Editing a minibinder against a metal-sulfur cluster assembly factor

The target is a metal-sulfur cluster assembly factor from Corynebacterium bovis.

Target sequence: MTETSPPRAPQMDPNPLSDVPRPPREPTEEELVLIGRIEECLGEVIDPELGINVVDLGLVYDIWVEDETVAVVNMTLTSPACPLTEMLEEQVDYEITSVLENEITEVRLNWVWSPAWGPHMINEDGREQLRFLGFSV

Starting binder: HHHHFSTLEEKLKELERLLKALEKRLKWLERLEEKLEEAREEFEENKESMSKPERARRLKWIRYLERKIEKVKKEIEEVIEEIEEVLAQ

Computed backbone of the complex, before any changes:
Amino acid sequence: MTETSPPRAPQMDPNPLSDVPRPPREPTEEELVLIGRIEECLGEVIDPELGINVVDLGLVYDIWVEDETVAVVNMTLTSPACPLTEMLEEQVDYEITSVLENEITEVRLNWVWSPAWGPHMINEDGREQLRFLGFSV
Amino acid sequence: HHHHFSTLEEKLKELERLLKALEKRLKWLERLEEKLEEAREEFEENKESMSKPERARRLKWIRYLERKIEKVKKEIEEVIEEIEEVLAQ
Repeated sequence: MTETSPPRAPQMDPNPLSDVPRPPREPTEEELVLIGRIEECLGEVIDPELGINVVDLGLVYDIWVEDETVAVVNMTLTSPACPLTEMLEEQVDYEITSVLENEITEVRLNWVWSPAWGPHMINEDGREQLRFLGFSV
Repeated sequence: HHHHFSTLEEKLKELERLLKALEKRLKWLERLEEKLEEAREEFEENKESMSKPERARRLKWIRYLERKIEKVKKEIEEVIEEIEEVLAQ
């Protein structure tokens, strides 16, 4: 399921009431700068099982800002049965709100399952780290 | 950064902000130390049955927690220095 099945996405029919939260509009240039800073904070959030940050693993699907001060993050897991959501939520909240405490007052993390995560989503930095740990990637 | 304050009220508001920042970091430090202890215990209990790759991942997680603990300790020192600076004004 998480392997090499990219052709099955998107599995959802066109549906005016999609379950995956979406940004309400295109970001402004100022929001794009803040989104980049949020993504940098997420680079400090580590998957406890693999020891690789969630951005390099391709687990961060969307980032946007609401009401100028709310960071919204759509994120997934390498497996839907993963028991680590509490730890990841705590890391995400701390890393964003401690670094951006003058800009962000609240983090809203949405766990999303569409598209299903697969290893093709891992970026080159993540693949290099996996090779260092002995994985054939 | 340094602030100069024109009123007692402004000074007290800045101290309140810094105390909240300190409390947040102290709570995070406690949480990280709990996680580090758990990770070390689990590693010591199970390391003989782990593969080499699994041991490497578990040690990487332990080192990550150690680095984050040192980072938050430095952040706490910095917040304390800011509190001292405000009190000296």

All structures and binding changes here come from computation, and none has been measured in the lab.

1. The first design makes Pro53Lys and Lys71Arg in the binder's second helix. Pro53 has no lasting target contact, and Lys71 only grazes the target's Glu95. With these edits, predicted binding stays about the same. Lys53 hydrogen-bonds to the target's Gly134 backbone and Arg71 forms salt bridges with its Glu44 and Glu95, perhaps too exposed to water to add much. The starting binder remains the incumbent.

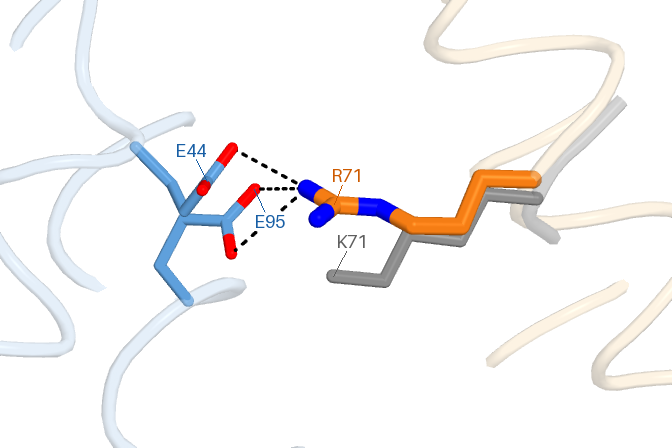
Lys71Arg beside target Glu44 and Glu95, with the old side chain gray, the new one orange and target residues blue. Each close-up shows one of several predicted models, with close polar atoms joined by dashes; the description keeps to bonds found in a majority of the models.

2. Next come Trp28Phe and Lys60Ala. Trp28, in the first helix, lies against target Glu90, Gln91 and Tyr94; Lys60, in the second, hydrogen-bonds to the backbone of target Gly51. Set against the incumbent, the variant is predicted to be inferior. Phe28 retains only Tyr94 and Ala60 loses touch, so either truncation could be responsible.

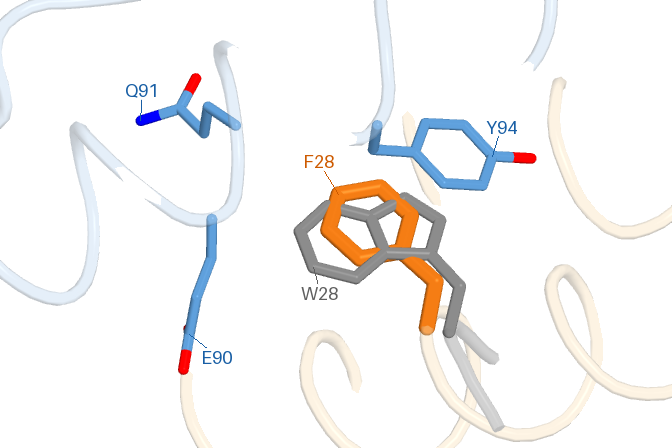
Trp28Phe with target Glu90, Gln91 and Tyr94.

3. This design pairs Pro53Gln with Tyr64His. Tyr64, in the second helix, rests on target Ile46 and hydrogen-bonds to Gln91 and the Glu44 backbone. The edits boost predicted affinity, and both are carried forward. Gln53 hydrogen-bonds to the target's Gly134 backbone, while His64 keeps Ile46 and Gln91 and the binder's Lys68 takes over the Glu44 backbone bond. Lys53 also reached Gly134 without a net gain, so that contact may not be the explanation.

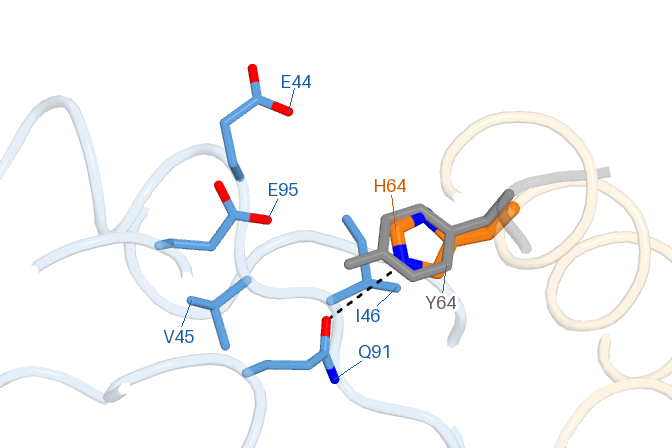
Tyr64His among target Glu44, Ile46 and Gln91.

4. Arg57, in the second helix, hydrogen-bonds to the target's Glu49 backbone and leans on its Leu50 and Phe135; Lys71 skims its Glu44 and Glu95. Introduce Arg57Tyr and Lys71Leu and you get a large decline in predicted binding. Tyr57 meets the same residues without the hydrogen bond, and Leu71 makes no lasting contact. A rigid ring may fit these loops poorly, though the edits cannot be separated.

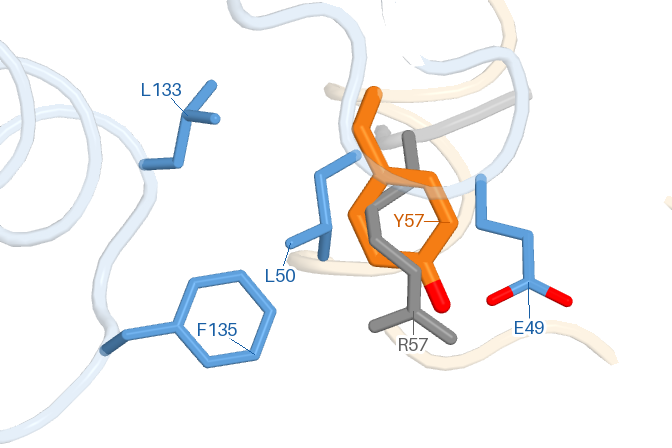
Arg57Tyr near target Glu49, Leu50 and Phe135.

5. Trp28Leu and Arg31Asn both fall in the first helix, where Trp28 covers target Met87, Glu90, Gln91 and Tyr94, and Arg31 pairs with target Glu86 and Glu90. In the prediction, this binder falls far short of the incumbent. It cannot be placed reliably on the target. Removing a broad ring and a complementary charge together probably leaves too little grip on this target helix.

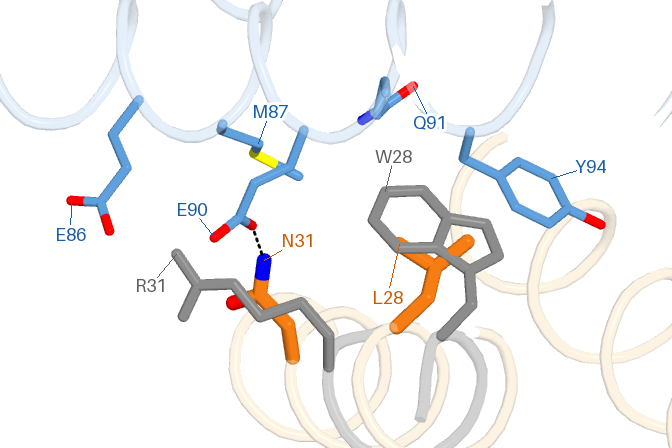
Trp28Leu and Arg31Asn with target Glu86, Met87, Glu90, Gln91 and Tyr94.

6. Leu65, in the second helix, just brushes target Met87. If Leu65Phe is introduced, binding is expected to weaken sharply. The ring does settle against Met87, but the binder's Arg31, Gln53 and Arg57 lose contacts with target Glu86, Gly134 and Leu50, respectively. Such scattered losses suggest that the added bulk shifts the whole binder.

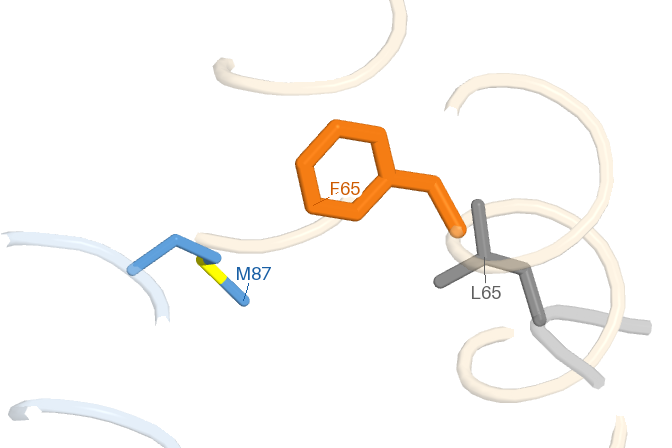
Leu65Phe beside target Met87.

7. Here Lys60Ala is combined with Lys71Glu. Lys60 now touches target Leu133 as well as Gly51, and Lys71 sits at the edge of target Glu44 and Glu95. The variant's computed binding is inferior to the incumbent's. Ala60 hardly reaches its neighbors and loses the backbone hydrogen bond, while Glu71 brings a negative charge close to Glu44. Both lost contact and repulsion are plausible costs.

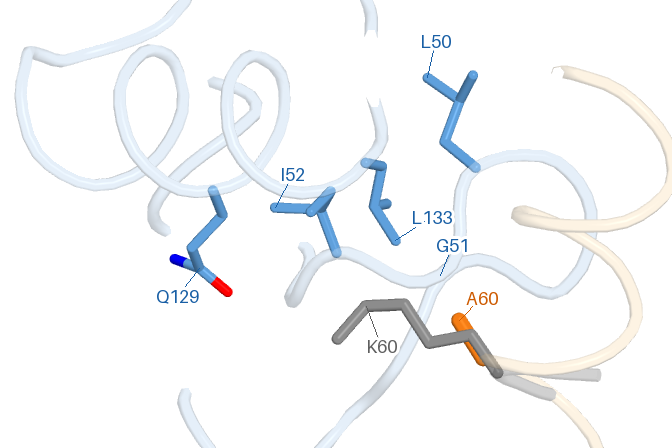
Lys60Ala near target Gly51, Gln129 and Leu133.

8. The edits are Arg25Gln and His64Lys. Arg25, in the first helix, lies along target Tyr94, hydrogen-bonds to the Ser98 backbone and pairs with Glu101; His64 contacts target Ile46 and Gln91. Together they severely compromise predicted affinity. No dependable binding arrangement emerges, so contacts cannot tell us which edit matters, although both helices have been disturbed at once.

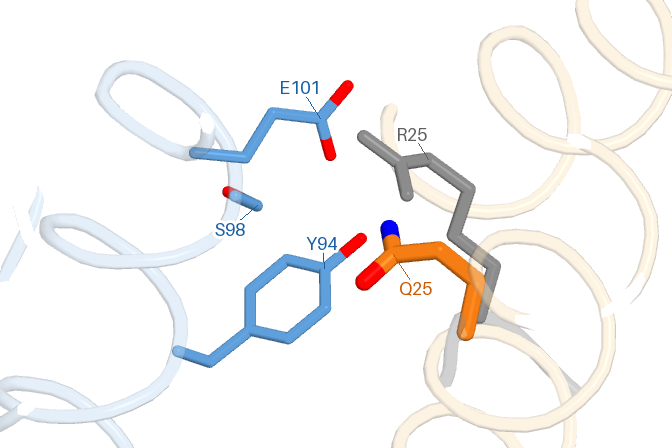
Arg25Gln, overlaid on the incumbent's pose, with target Tyr94, Ser98 and Glu101.

9. Trp28 spans target Met87, Glu90, Gln91 and Tyr94. Introduce Trp28Phe by itself and the result is a decline in modelled binding. Phe28 holds only Gln91 and Tyr94, and the binder's Lys24 slips in its packing with target Thr97. A ring that is both smaller and wholly nonpolar may be a poorer match for this partly polar surface.

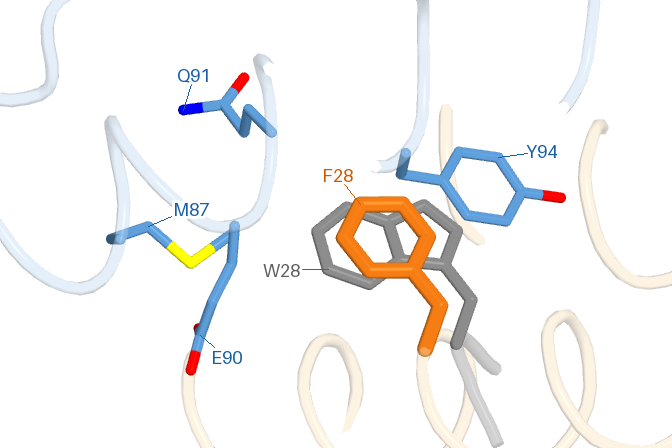
Trp28Phe with target Met87, Glu90, Gln91 and Tyr94.

10. Arg57Glu reverses the charge of the residue touching the target's Glu49 backbone, Leu50 and Phe135. The binder is predicted to perform like the incumbent, which stays. Glu57 keeps only Phe135, so neither the positive charge nor the backbone hydrogen bond appears essential here.

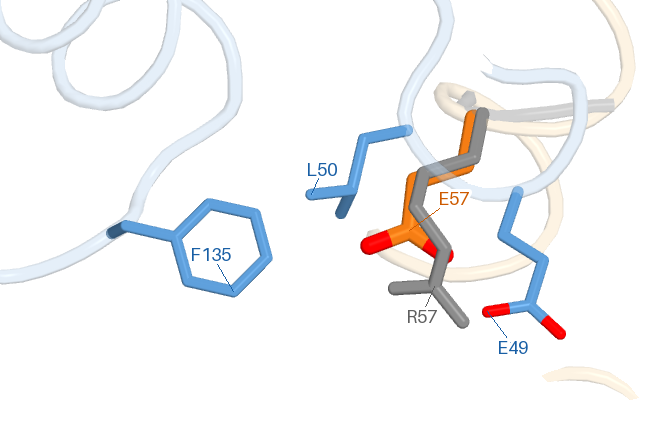
Arg57Glu near target Glu49, Leu50 and Phe135.

11. Lys24Arg and Arg25Lys exchange neighboring basic residues in the first helix. Lys24 lies against target Tyr94, Thr97 and Ser98, and Arg25 reaches target Tyr94, Ser98 and Glu101. If the swap is made, predicted binding weakens greatly. Arg24 keeps only a hydrogen bond to Thr97, and Lys25 only makes one to Tyr94. Charge is conserved, so the packing lost across the pair may be the trouble.

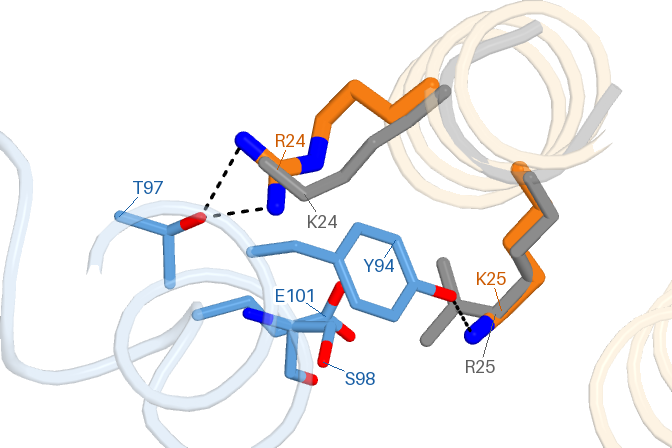
Lys24Arg and Arg25Lys with target Tyr94, Thr97, Ser98 and Glu101.

12. Trp28Phe and Lys60Ala are tried on the present incumbent, where Trp28 touches target Met87, Glu90, Gln91 and Tyr94, and Lys60 touches target Gly51 and Leu133. The variant is predicted to be far inferior. Phe28 keeps Gln91 and Tyr94, and Ala60 disengages. The drop exceeds that for Trp28Phe alone, suggesting that the long side chain at 60 contributes.

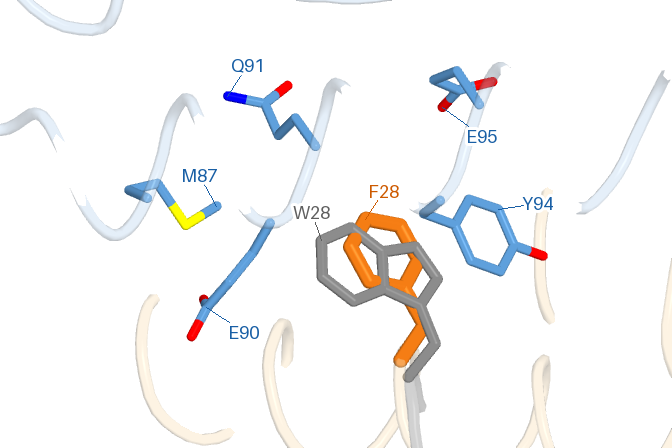
Trp28Phe among target Met87, Glu90, Gln91 and Tyr94.

13. Arg25Trp and Arg31His put rings in place of arginines that pair with target Glu101 and with target Glu86 and Glu90, respectively. The edits badly compromise computed affinity. The binder's position on the target becomes uncertain. Stripping so much positive charge from a helix facing glutamates is a likely cause, though tryptophan's bulk could also interfere.

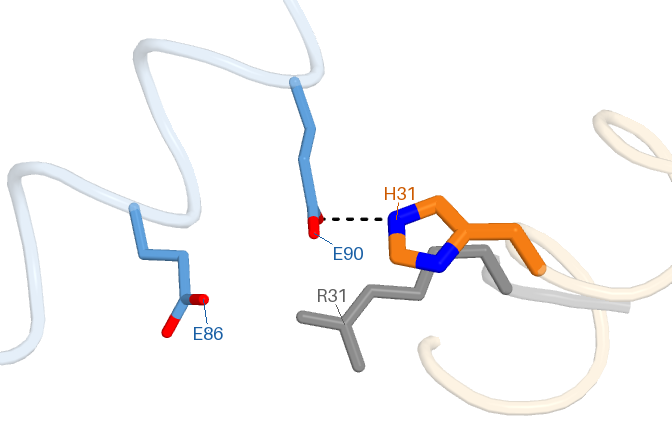
Arg31His with target Glu86 and Glu90.

14. Lys35, in the first helix, rests against target Met87. Introduce Lys35Trp and you get an improvement in predicted binding, making this the incumbent. Trp35 spreads across target Met87, Glu90 and Gln91, while the binder's Trp28 gives up Met87. The gain belongs to this one edit, probably because an indole buries the methionine and nearby side-chain carbons better than a flexible lysine does.

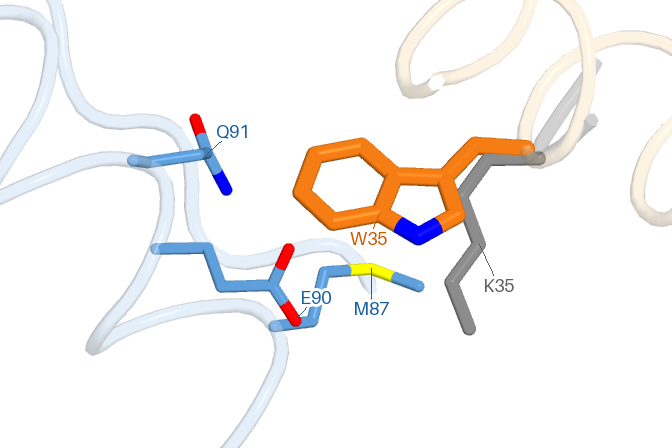
Lys35Trp with target Met87, Glu90 and Gln91.

15. Trp28Phe is now paired with Trp61Thr. Trp28 touches target Glu90, Gln91 and Tyr94, and Trp61, in the second helix, sits on target Ile46, Pro48 and Met87. The modelled binder underperforms the incumbent. Phe28 loses Glu90, and Thr61 contacts only Pro48, adding a hydrogen bond to its backbone. Uncovering the hydrophobic patch may be costly, but Phe28 has already fared worse alone.

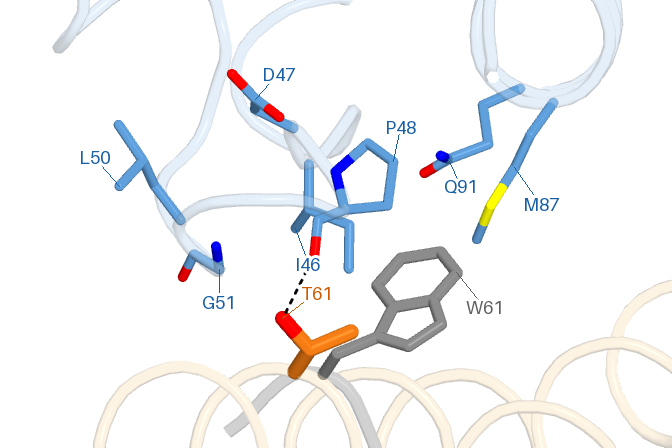
Trp61Thr near target Ile46, Pro48 and Met87.

16. Lys60Leu and Val72Met both lie in the second helix. Lys60 currently contacts target Gly51, Gln129 and Leu133, and Val72 grazes target Tyr94. If both are introduced, predicted binding stays about the same, and neither is kept. Leu60 still touches Gly51 but makes no hydrogen bonds; Met72 reaches Tyr94, while the binder's Glu75 loses its hydrogen bond to that ring. The gains and losses may cancel.

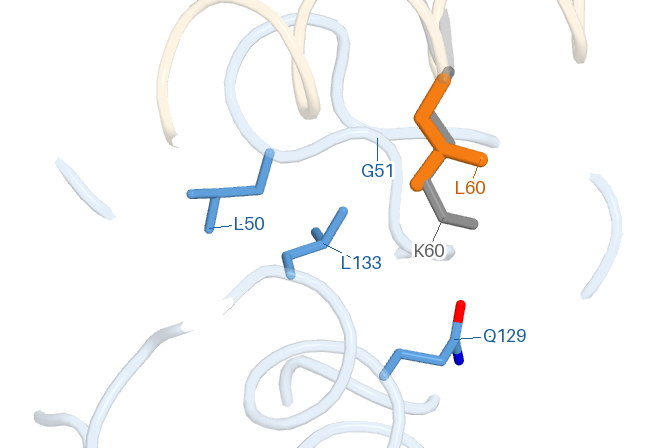
Lys60Leu with target Gly51, Gln129 and Leu133.

17. Gln53Glu alters a residue that hydrogen-bonds to the target's Gly134 backbone and touches its Phe135. In predicted binding, the variant is indistinguishable from the incumbent, which is retained. Glu53 has no amide to donate that bond and only skirts target Leu133 and Gly134, so these contacts seem to carry little weight.

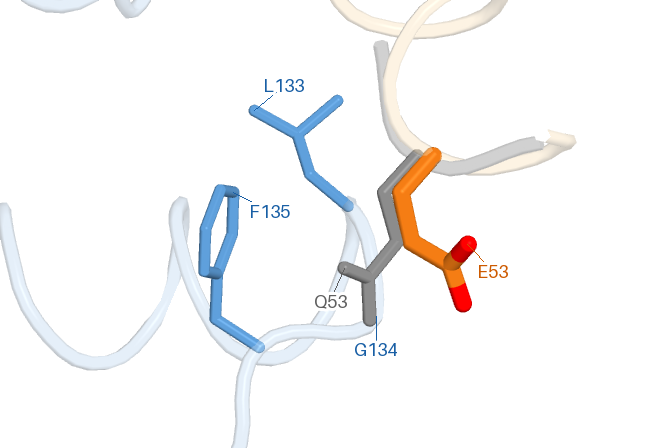
Gln53Glu beside target Leu133, Gly134 and Phe135.

18. Trp28Tyr and Arg57Ser replace the ring on target Glu90, Gln91 and Tyr94 and the arginine on target Glu49, Leu50 and Phe135. The pair boosts predicted affinity and is carried forward. Tyr28 contacts Gln91 and Tyr94, as Phe28 did, so its contacts do not explain the gain. Ser57 hydrogen-bonds to the Leu50 backbone, and the binder's Ala56 and Val72 now meet target Leu133 and Tyr94. A short side chain may let the helix sit closer, but neither edit is tested alone.

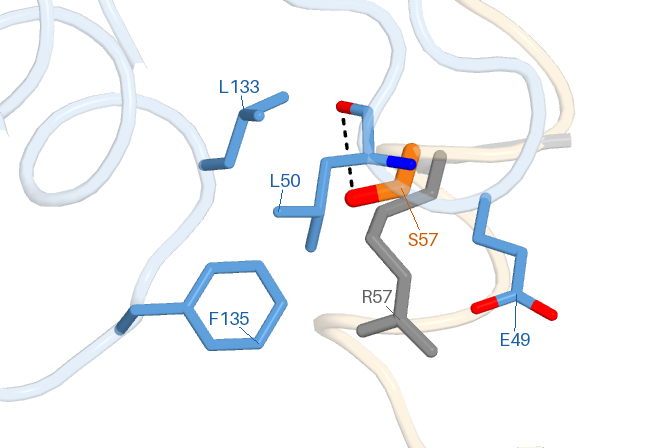
Arg57Ser with target Glu49, Leu50, Leu133 and Phe135.

19. This design makes Arg25Lys and Trp61Tyr. Arg25 holds target Tyr94, Ser98 and Glu101, and Trp61 covers target Ile46, Pro48, Met87 and Gln91. The binder is predicted to perform like the incumbent, which stands. Lys25 touches and hydrogen-bonds to Tyr94 alone, and Tyr61 keeps Ile46 and Pro48. Arg25's salt bridge thus looks dispensable here, which casts suspicion on Lys24Arg, or the combination, in design 11.

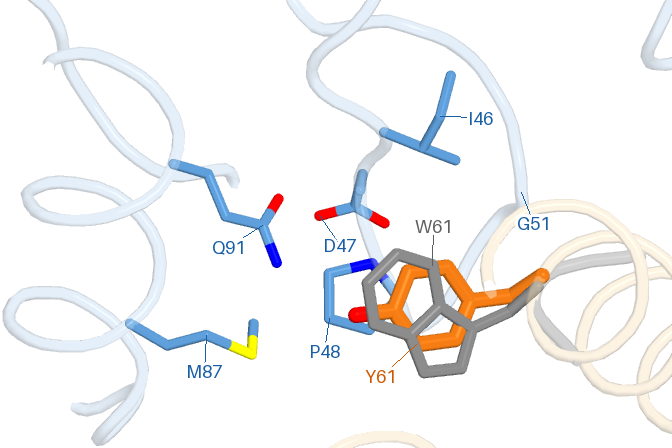
Arg25Lys's companion edit, Trp61Tyr, near target Ile46, Pro48, Met87 and Gln91.

The best binder is design 18, which carries Trp28Tyr, Lys35Trp, Pro53Gln, Arg57Ser and Tyr64His. It is predicted to bind far better than the start, with a confidently modelled interface.

Final binder: HHHHFSTLEEKLKELERLLKALEKRLKYLERLEEWLEEAREEFEENKESMSKQERASRLKWIRHLERKIEKVKKEIEEVIEEIEEVLAQ

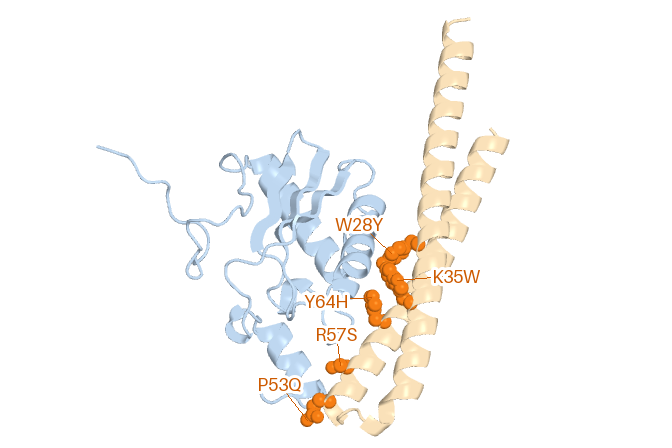
The final complex, with the target pale blue, the binder pale orange and the changed side chains as orange spheres.

The predictions favor aromatic cover for the target helix bearing Met87, Gln91 and Tyr94 and for the loop at Ile46 and Pro48. On the binder, that means tryptophan at 35, the only gain traced to a single edit; tryptophan or tyrosine at 28; and tryptophan, or possibly tyrosine, at 61. Histidine at 64 suits Ile46, though its benefit is not separated from Gln53's.

Around these rings, the favored designs keep basic residues facing the target's glutamates: binder Arg31 toward Glu90, Arg17 and Arg25 toward Glu101, and Lys68 toward Glu44 and Glu95. Lysine may serve at 25, while Lys24 is best left against target Tyr94 and Thr97. Beside the target's Leu50 and Gly51, the predictions favor a small polar residue at binder position 57 and a side chain at 60 long enough to reach the loop. Position 53 appears tolerant.

The clearest things to avoid are phenylalanine at 28 and at 65, each predicted to weaken binding by itself. Alanine at 60 also looks costly. Replacing Arg31, putting tyrosine at 57 or threonine at 61, and making 71 hydrophobic or acidic are suspect too, although each is seen only alongside another edit.